# Exploring a nanobody interface with a SnoaL-like protein

Target, a SnoaL-like domain-containing protein from Enterovibrio: MNTAVTEKENRSVVAAYFDALKSSDMTGLALLFDRSALWHQPGRNPFSGDKVGVGRVLAMLSRMQNATNNSYAIKRDGSLMTSGNLVSVPVHTTASSGNLSISMKGTHLFRIDGGYIMEVWLFSEDQKAEDTFWSV

Starting nanobody: DVQLVESGGGLVQPGGSLRLSCAASESIISKYRMAWYRQGPGEQRELVAVIRKDGTQEYADSVKGRFTISRDNAKNMVYLLMSNLRPEDTAVYYCNRFPYEPWGQGTQVTVSS

Structure prediction before any mutation:
Amino acid sequence: MNTAVTEKENRSVVAAYFDALKSSDMTGLALLFDRSALWHQPGRNPFSGDKVGVGRVLAMLSRMQNATNNSYAIKRDGSLMTSGNLVSVPVHTTASSGNLSISMKGTHLFRIDGGYIMEVWLFSEDQKAEDTFWSV
Amino acid sequence: DVQLVESGGGLVQPGGSLRLSCAASESIISKYRMAWYRQGPGEQRELVAVIRKDGTQEYADSVKGRFTISRDNAKNMVYLLMSNLRPEDTAVYYCNRFPYEPWGQGTQVTVSS
């Protein structure tokens, strides 16, 4: 499979990830990940650290929704950009918890192999503010 | 362009069985997750069954124990064996190279007495 076809398919996987989030399609979301996928949650807060396996990734997302009364939302905020098996996506994250809220720009970086999400890194424009929000 | 052509649908009585087939235009069945979806009248398309690249099978709760997904890599075919059919299984059934486009025309399954 040539590089151009593979990169288009990798962008499609990431687009499906955001579509599944938007529609709350948790079964479809889970199918996009390799069972042993590695998710790197940044910062120093209760959610921070490596999540090994799709089950732990979904559990973390569920806990984030519970903590924010289902207000936690991640939306694409720019083009999906590819280089080989990597896809970079500008994102805008919003959430509320009590009287606190965040509206945070960042980037998701995905590593795709064979049509599966294998690894995810998240980058925040202001990690300190994000850590403060999640620590309450 | 990869084309997927579904066939084998029809009219059956409740409790009946059908085997749906999905023919791929290219040798792709072993390279991708292959899925069956269905869309009932006025409903959203829903995932029914998937066979992963490694052969692991997964099913929607509504069809577990009644439907079986399988594949034949040499013939470039995916199958859905449906048993003990119920009126609520009435839908257009689609084969898909998950999660990629395009979708085919589908094959109609109607379960009615």
């Amino acid at each position: 499979m040539n590089t151009a076809v593979t990169e288009k398919e990798n962008r499609s996987v990431v687009a499906a990830y955001f579509d599944a989030l938007k529609s709350s399609d948790m079964t479809g979301l889970a199918l996009l990940f390799d069972r042993s996928a590695l998710w790197h949650q940044p910062g120093r807060n209760p959610f921070s650290g490596d999540k090994v396996g799709v089950g732990r990734v979904l559990a973390m997302l569920s806990r984030m929704q519970n903590a924010t009364n289902n207000s936690y939302a991640i939306k694409r905020d720019g083009s999906l950009m590819t280089s080989g098996n990597l896809v970079s996506v500008p994102v805008h994250t919003t959430a509320s918890s009590g009287n606190l809220s965040i509206s945070m720009k960042g980037t998701h970086l995905f590593r795709i192999d064979g049509g599966y999400i294998m690894e995810v890194w998240l980058f925040s424009e202001d990690q300190k503010a994000e850590d403060t929000f999640w620590s309450v | 362009d990869v084309q997927l052509v579904e066939s084998g649908g029809g009219l059956v009585q409740p409790g009946g069985s059908l085997r749906l087939s999905c023919a791929a235009s290219e040798s792709i069945i072993s390279k991708y997750r292959m899925a069956w979806y269905r869309q009932g009248p006025g409903e959203q398309r829903e995932l029914v069954a998937v066979i992963r690249k490694d052969g692991t099978q997964e099913y929607a709760d509504s069809v577990k124990g009644r439907f079986t997904i399988s594949r034949d890599n040499a013939k470039n075919m995916v199958y859905l064996l449906m048993s003990n059919l119920r009126p609520e299984d009435t839908a257009v059934y689609y084969c898909n190279r998950f999660p990629y486009e395009p979708w085919g025309q589908g094959t109609q399954v109607t379960v009615s007495s």

The target site combines helical residues, including Glu9, Val13, Ala16, Leu31 and Leu32, with a loop carrying Asp34 and Arg35 and the stretch from Asp113 to Tyr116. Numbering runs sequentially along each chain, without an antibody scheme.

All structures and outcomes are computed, and none is experimentally tested. Each trial modifies the parent, the best design so far, and replacements carry forward only where stated.

## Trial 1: R33P, K53R, Y100L

Problem: Binder Arg33 hydrogen-bonds to the backbone of target Leu31 and Gly115. Binder Lys53 grazes target Tyr116, while Tyr100 rests against target Glu9, Ser12 and Val13. What does replacing all three do?

Solution: Predicted affinity decreases, and no reliable pose emerges. This parent may depend on Arg33's hydrogen bonds, but no replacement is isolated.

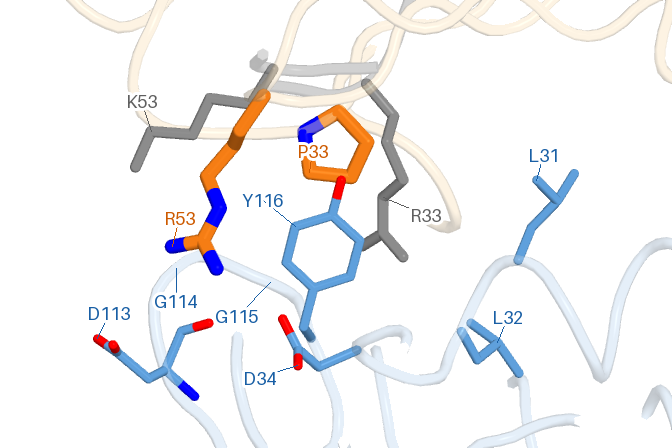
R33P and K53R near target Leu31 and Tyr116, with old side chains gray, new ones orange and target residues blue. Each close-up shows one of several predicted models, with close polar atoms joined by dashes; the text follows the consensus of the predictions, so the two can differ.

## Trial 2: P99M

Problem: In CDR3, Pro99 nestles against target Val13, Ala16 and Leu32. How does methionine fare?

Solution: It scores far below the parent, with no dependable pose. Although hydrophobic, methionine may be too long here.

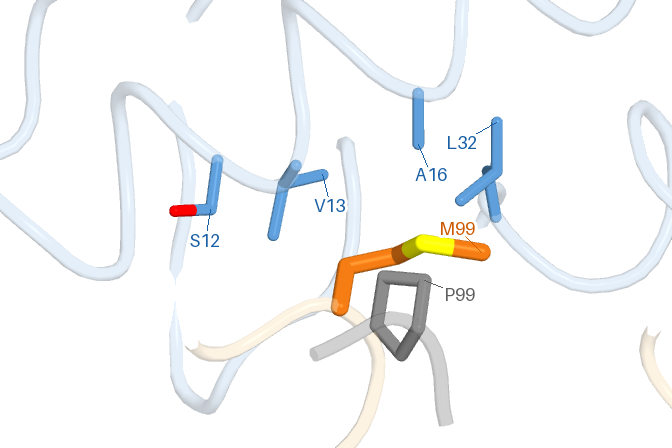
P99M beside target Val13, Ala16 and Leu32.

## Trial 3: T56G, F98Y

Problem: Thr56 in CDR2 has no lasting contact, while Phe98 in CDR3 covers target Gly28, Leu31 and Leu32. What changes?

Solution: Predicted affinity increases, making this the parent. Tyr98 keeps the packing and hydrogen-bonds to Gly28's backbone. Gly56 brushes target Arg35, and binder Arg52 gains contacts with target Phe33 and Arg35. The added hydroxyl, a more flexible CDR2 or both could be responsible.

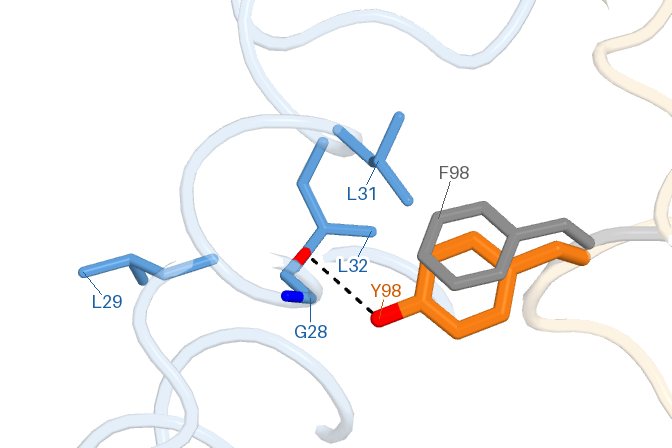
F98Y beside target Gly28, Leu31 and Leu32.

## Trial 4: Y32W, E58D

Problem: Tyr32 in CDR1 hydrogen-bonds to target Glu9, and Glu58 in CDR2 skims target Leu31. What do a larger ring and shorter acid do?

Solution: The pair is predicted to be harmful. Asp58 forms a salt bridge with target Arg35, but Trp32 packs without the Glu9 hydrogen bond and binder Tyr100 leaves target Val13. The losses may outweigh the gain.

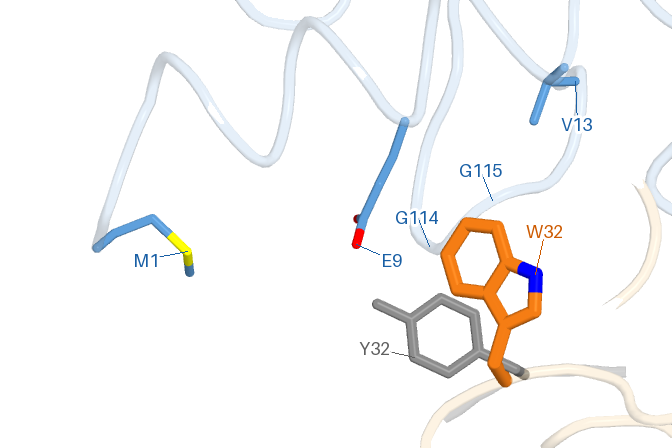
Y32W near target Glu9, Gly114 and Gly115.

## Trial 5: K53T, Y98I

Problem: Binder Lys53 contacts target Tyr116, and binder Tyr98 spans target Gly28, Leu31 and Leu32. How do shorter, branched residues compare?

Solution: Predicted affinity decreases sharply, leaving the pose uncertain. Losing the aromatic cover over the leucines is a plausible cause, though K53T may contribute.

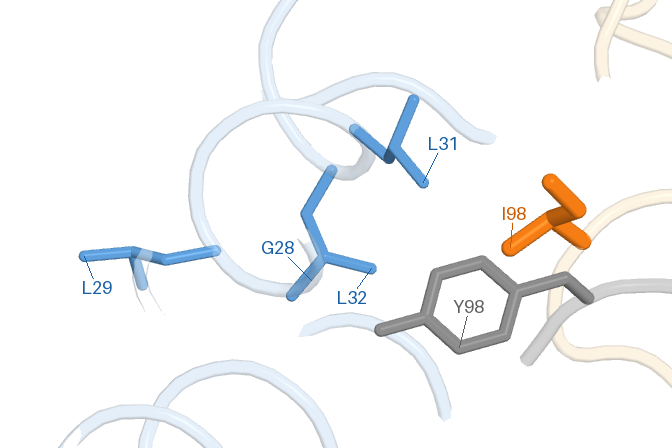
Y98I beside target Gly28, Leu31 and Leu32.

## Trial 6: R33Y, Y100W

Problem: Binder Arg33 bonds to the target backbone, and binder Tyr100 lies along the target's Glu9 helix. What follows these aromatic replacements?

Solution: They are predicted to be strongly deleterious. The nanobody cannot be placed reliably, perhaps because one or both rings crowd the interface.

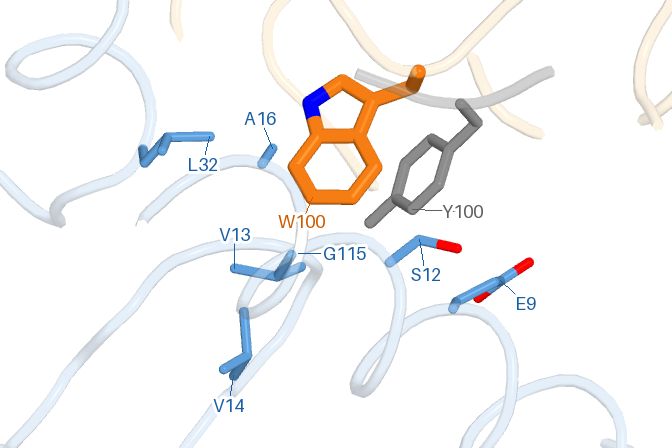
Y100W near target Glu9, Ser12 and Val13.

## Trial 7: R52L, K53G

Problem: In CDR2, Arg52 bonds to target Phe33's backbone beside the like-charged target Arg35, and Lys53 leans on target Tyr116. What does removing both binder charges do?

Solution: The change is predicted to be neutral, and the parent stays. Leu52 makes only light contacts, while Gly53 retains the backbone hydrogen bond to Tyr116. Reduced repulsion may offset the lost contacts.

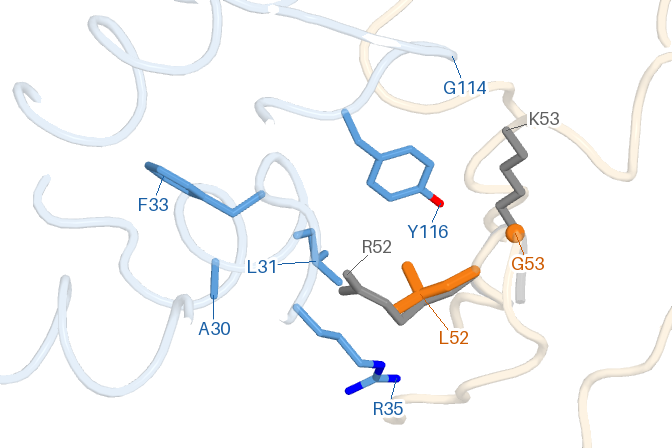
R52L and K53G near target Phe33, Arg35 and Tyr116.

## Trial 8: R33M, K53R

Problem: Binder Arg33 and Lys53 both touch target Tyr116, and Arg33 also bonds to target Leu31 and Gly115. How do methionine and arginine fare?

Solution: The design scores below the parent. Arg53 gains a salt bridge to target Asp113, but Met33 only packs, and binder Tyr98 loses its packing against target Gly28. These losses may dominate in this parent.

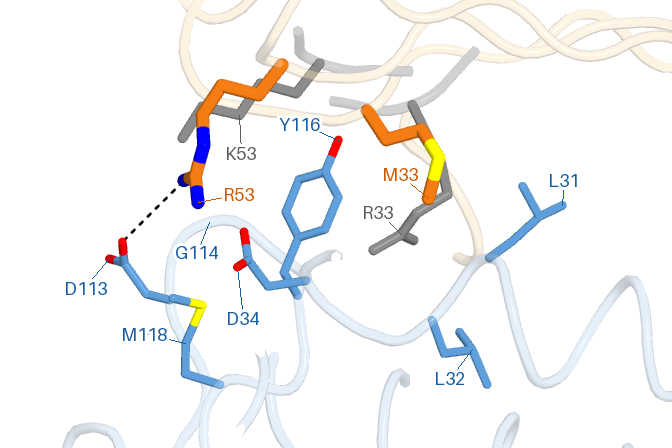
R33M and K53R near target Leu31, Asp113 and Tyr116.

## Trial 9: K31T, R33G, Y100L

Problem: In CDR1, Lys31 grazes target Gly114 and Arg33 holds the target backbone. Binder Tyr100 meets the Glu9 helix. What happens when all three shrink?

Solution: Predicted affinity decreases greatly, without a trustworthy pose. Glycine removes a side chain and may loosen CDR1, though its share is unknown.

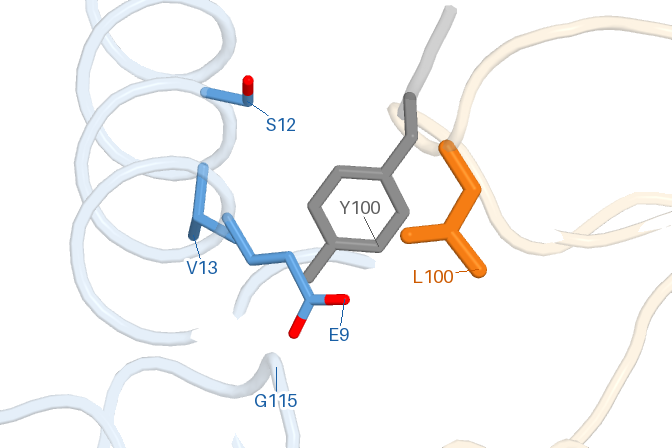
Y100L beside target Glu9, Ser12 and Val13.

## Trial 10: K31H, Y100F

Problem: Binder Lys31 lightly touches target Gly114, and binder Tyr100 covers target Glu9, Ser12 and Val13. What do histidine and phenylalanine bring?

Solution: Together they are predicted to be deleterious. Both keep the earlier contacts, which leaves the result unexplained.

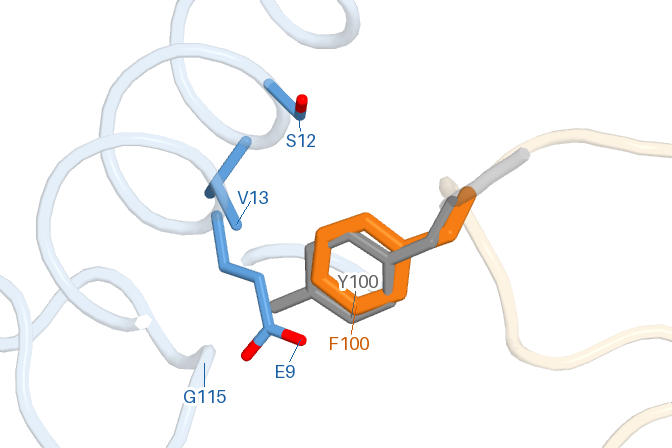
Y100F beside target Glu9, Ser12 and Val13.

## Trial 11: K31T, K53R

Problem: Binder Lys31 skims target Gly114, while binder Lys53 has packing and a backbone hydrogen bond with target Tyr116. How does this pairing score?

Solution: It scores above the parent and replaces it. Arg53 adds salt bridges to target Asp34 and Asp113 and a hydrogen bond to Asp113's backbone. Its broad guanidinium group probably suits the two acids, though the lightly touching Thr31 may also contribute.

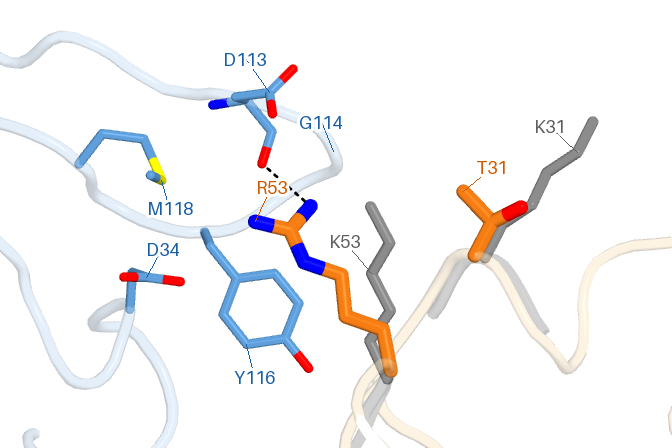
K53R and K31T near target Asp34, Asp113 and Tyr116.

## Trial 12: R33K, Y100L

Problem: Binder Arg33 bridges the backbones of target Leu31 and Gly115, and binder Tyr100 lines the Glu9 helix. Can lysine and leucine substitute?

Solution: Predicted affinity decreases. Lys33 keeps just the Leu31 hydrogen bond, and Leu100 touches only Glu9. Binder Tyr32 also loses its bond to Glu9. Lysine may bury a charge with too few partners.

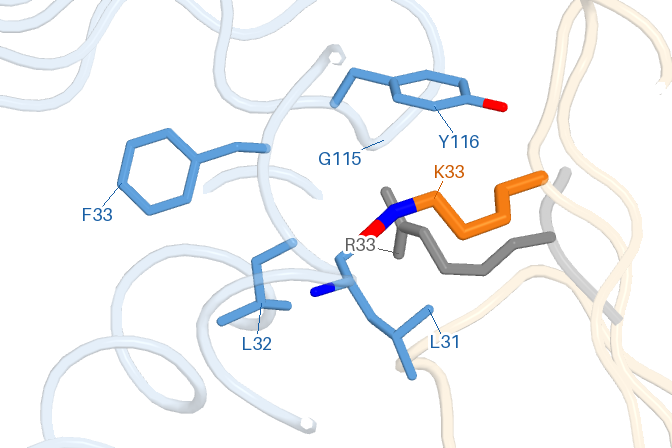
R33K near target Leu31, Gly115 and Tyr116.

## Trial 13: Y100L

Problem: Binder Tyr100 contacts target Glu9, Ser12 and Val13. What does leucine do alone?

Solution: It is predicted to be harmless, and the parent stays. Leu100 reaches only Glu9, so the ring's other contacts seem dispensable. This points to R33K as the liability in trial 12.

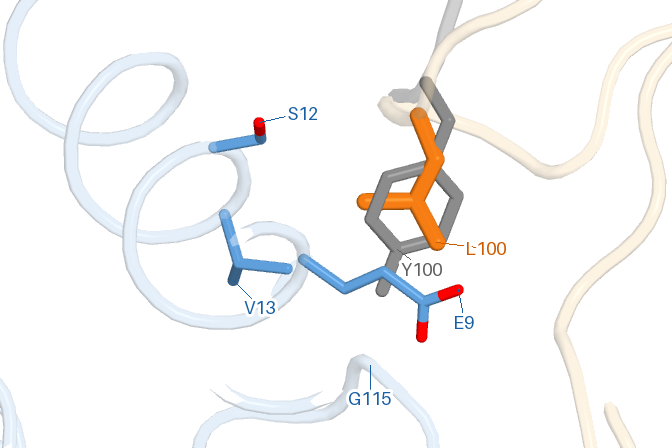
Y100L near target Glu9, Ser12 and Val13.

## Trial 14: R97N, Y100W

Problem: In CDR3, Arg97 forms a salt bridge with target Glu9, which Tyr100 also touches. How do asparagine and tryptophan compare?

Solution: They score far below the parent. Asn97 makes no persistent contact, and Trp100 meets only Glu9. The missing salt bridge is a likely cause, although tryptophan's bulk may matter too.

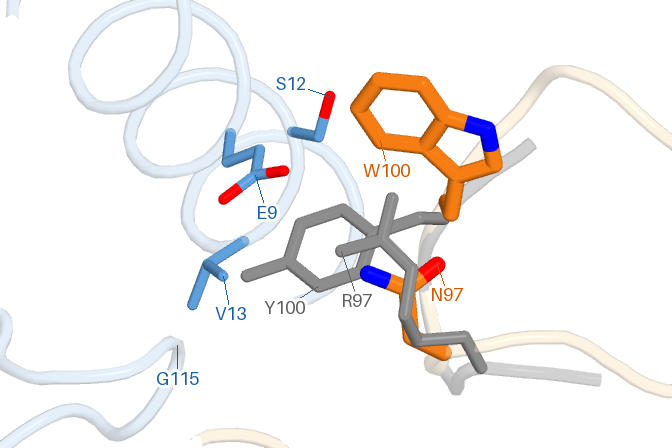
Y100W and R97N near target Glu9, Ser12 and Val13.

## Trial 15: R33P, Q57T, Y100L

Problem: Binder Arg33 bonds to the target backbone, Gln57 in CDR2 brushes target Arg35, and Tyr100 in CDR3 follows the Glu9 helix. What does this combination do?

Solution: It is predicted to be beneficial and becomes the parent. Pro33 rests on target Tyr116, Leu100 touches Glu9, and Thr57 has no stable contact. Several hydrogen bonds vanish, while binder Tyr32 and Glu58 gain packing on target Gly115 and Leu31, respectively.

The contacts do not readily explain the gain, though proline may stiffen CDR1. All three replacements from trial 1 are now present, so their effect apparently depends on the surrounding sequence.

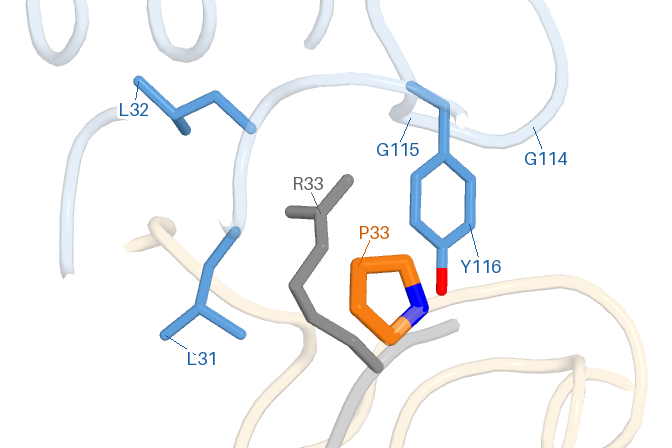
R33P near target Leu31, Gly115 and Tyr116.

## Trial 16: E58T, P99N

Problem: Binder Glu58 lies against target Leu31, and binder Pro99 against target Val13, Ala16 and Leu32. How do small polar residues fare?

Solution: They are predicted to be very harmful. Thr58 only grazes the target, Asn99 retains just Ala16, and binder Arg52 loses packing on target Arg35. An amide probably suits the hydrophobic patch poorly, though E58T may share the blame.

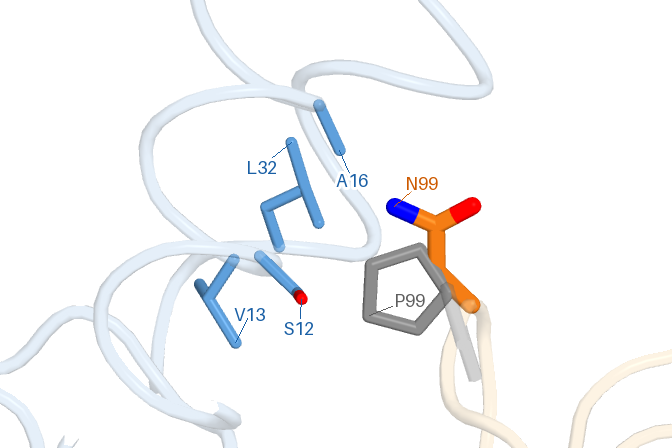
P99N beside target Val13, Ala16 and Leu32.

## Trial 17: P99V

Problem: Binder Pro99 sits among target Val13, Ala16 and Leu32. What does valine do there?

Solution: Predicted affinity increases, giving a new parent. Val99 contacts Ala16 and Leu32, while binder Tyr32 and Arg53 regain hydrogen bonds to target Glu9 and Asp113, respectively. A compact hydrophobic residue without proline's constraint may let the interface settle.

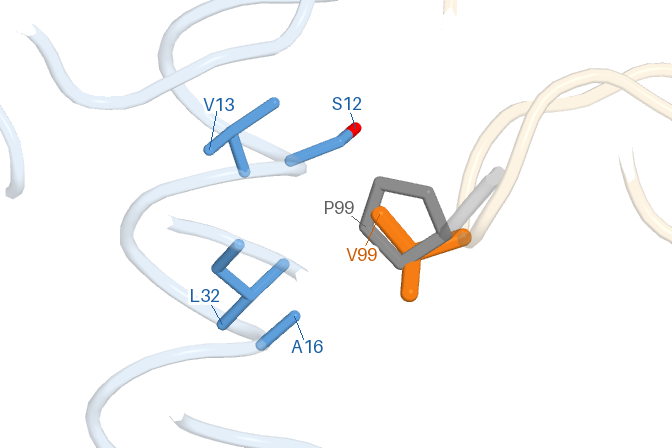
P99V beside target Val13, Ala16 and Leu32.

## Trial 18: Y98R

Problem: Binder Tyr98 bonds to target Gly28's backbone and covers target Leu31 and Leu32. Can arginine take its place?

Solution: The variant scores far below the parent and lacks a convincing pose. A flexible, charged side chain probably matches the leucines less well than a ring.

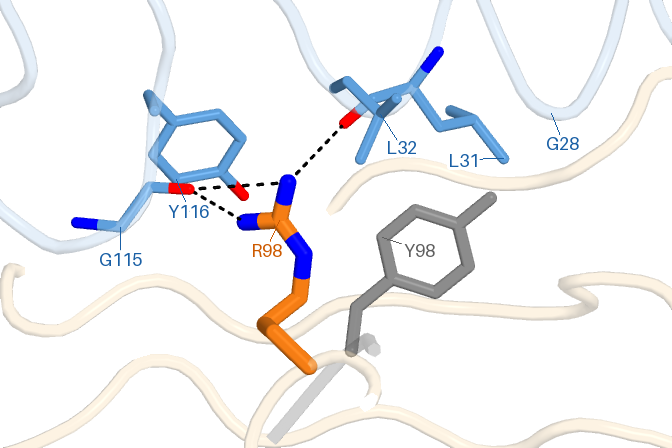
Y98R near target Gly28, Leu31 and Leu32.

## The resulting design

The best design comes from trial 17 and scores far above the start. It carries K31T, R33P, K53R, T56G, Q57T, F98Y, P99V and Y100L.

Final nanobody: DVQLVESGGGLVQPGGSLRLSCAASESIISTYPMAWYRQGPGEQRELVAVIRRDGGTEYADSVKGRFTISRDNAKNMVYLLMSNLRPEDTAVYYCNRYVLEPWGQGTQVTVSS

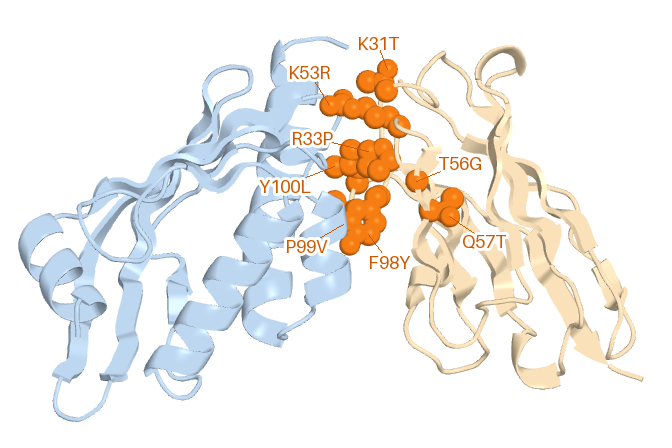
The final complex, with the target pale blue, the binder pale orange and side chains that differ from the start as orange spheres.

## What this target wants

In CDR3, the predictions favor Arg97 paired with target Glu9, Tyr98 covering the target leucines while bonding to Gly28, and a compact hydrophobic residue at 99, preferably valine. Elsewhere, they favor binder Tyr32 bonding to Glu9 and binder Arg53 bridging target Asp34 and Asp113.

Binder position 100 accepts tyrosine or leucine. Position 33 depends on context, with arginine or proline preferred according to the accompanying replacements.

The clearest things to avoid are arginine at 98 and methionine at 99. Combined replacements also argue, less directly, against isoleucine at 98, asparagine at 99, tryptophan at 32 or 100, and giving up the Arg97 salt bridge.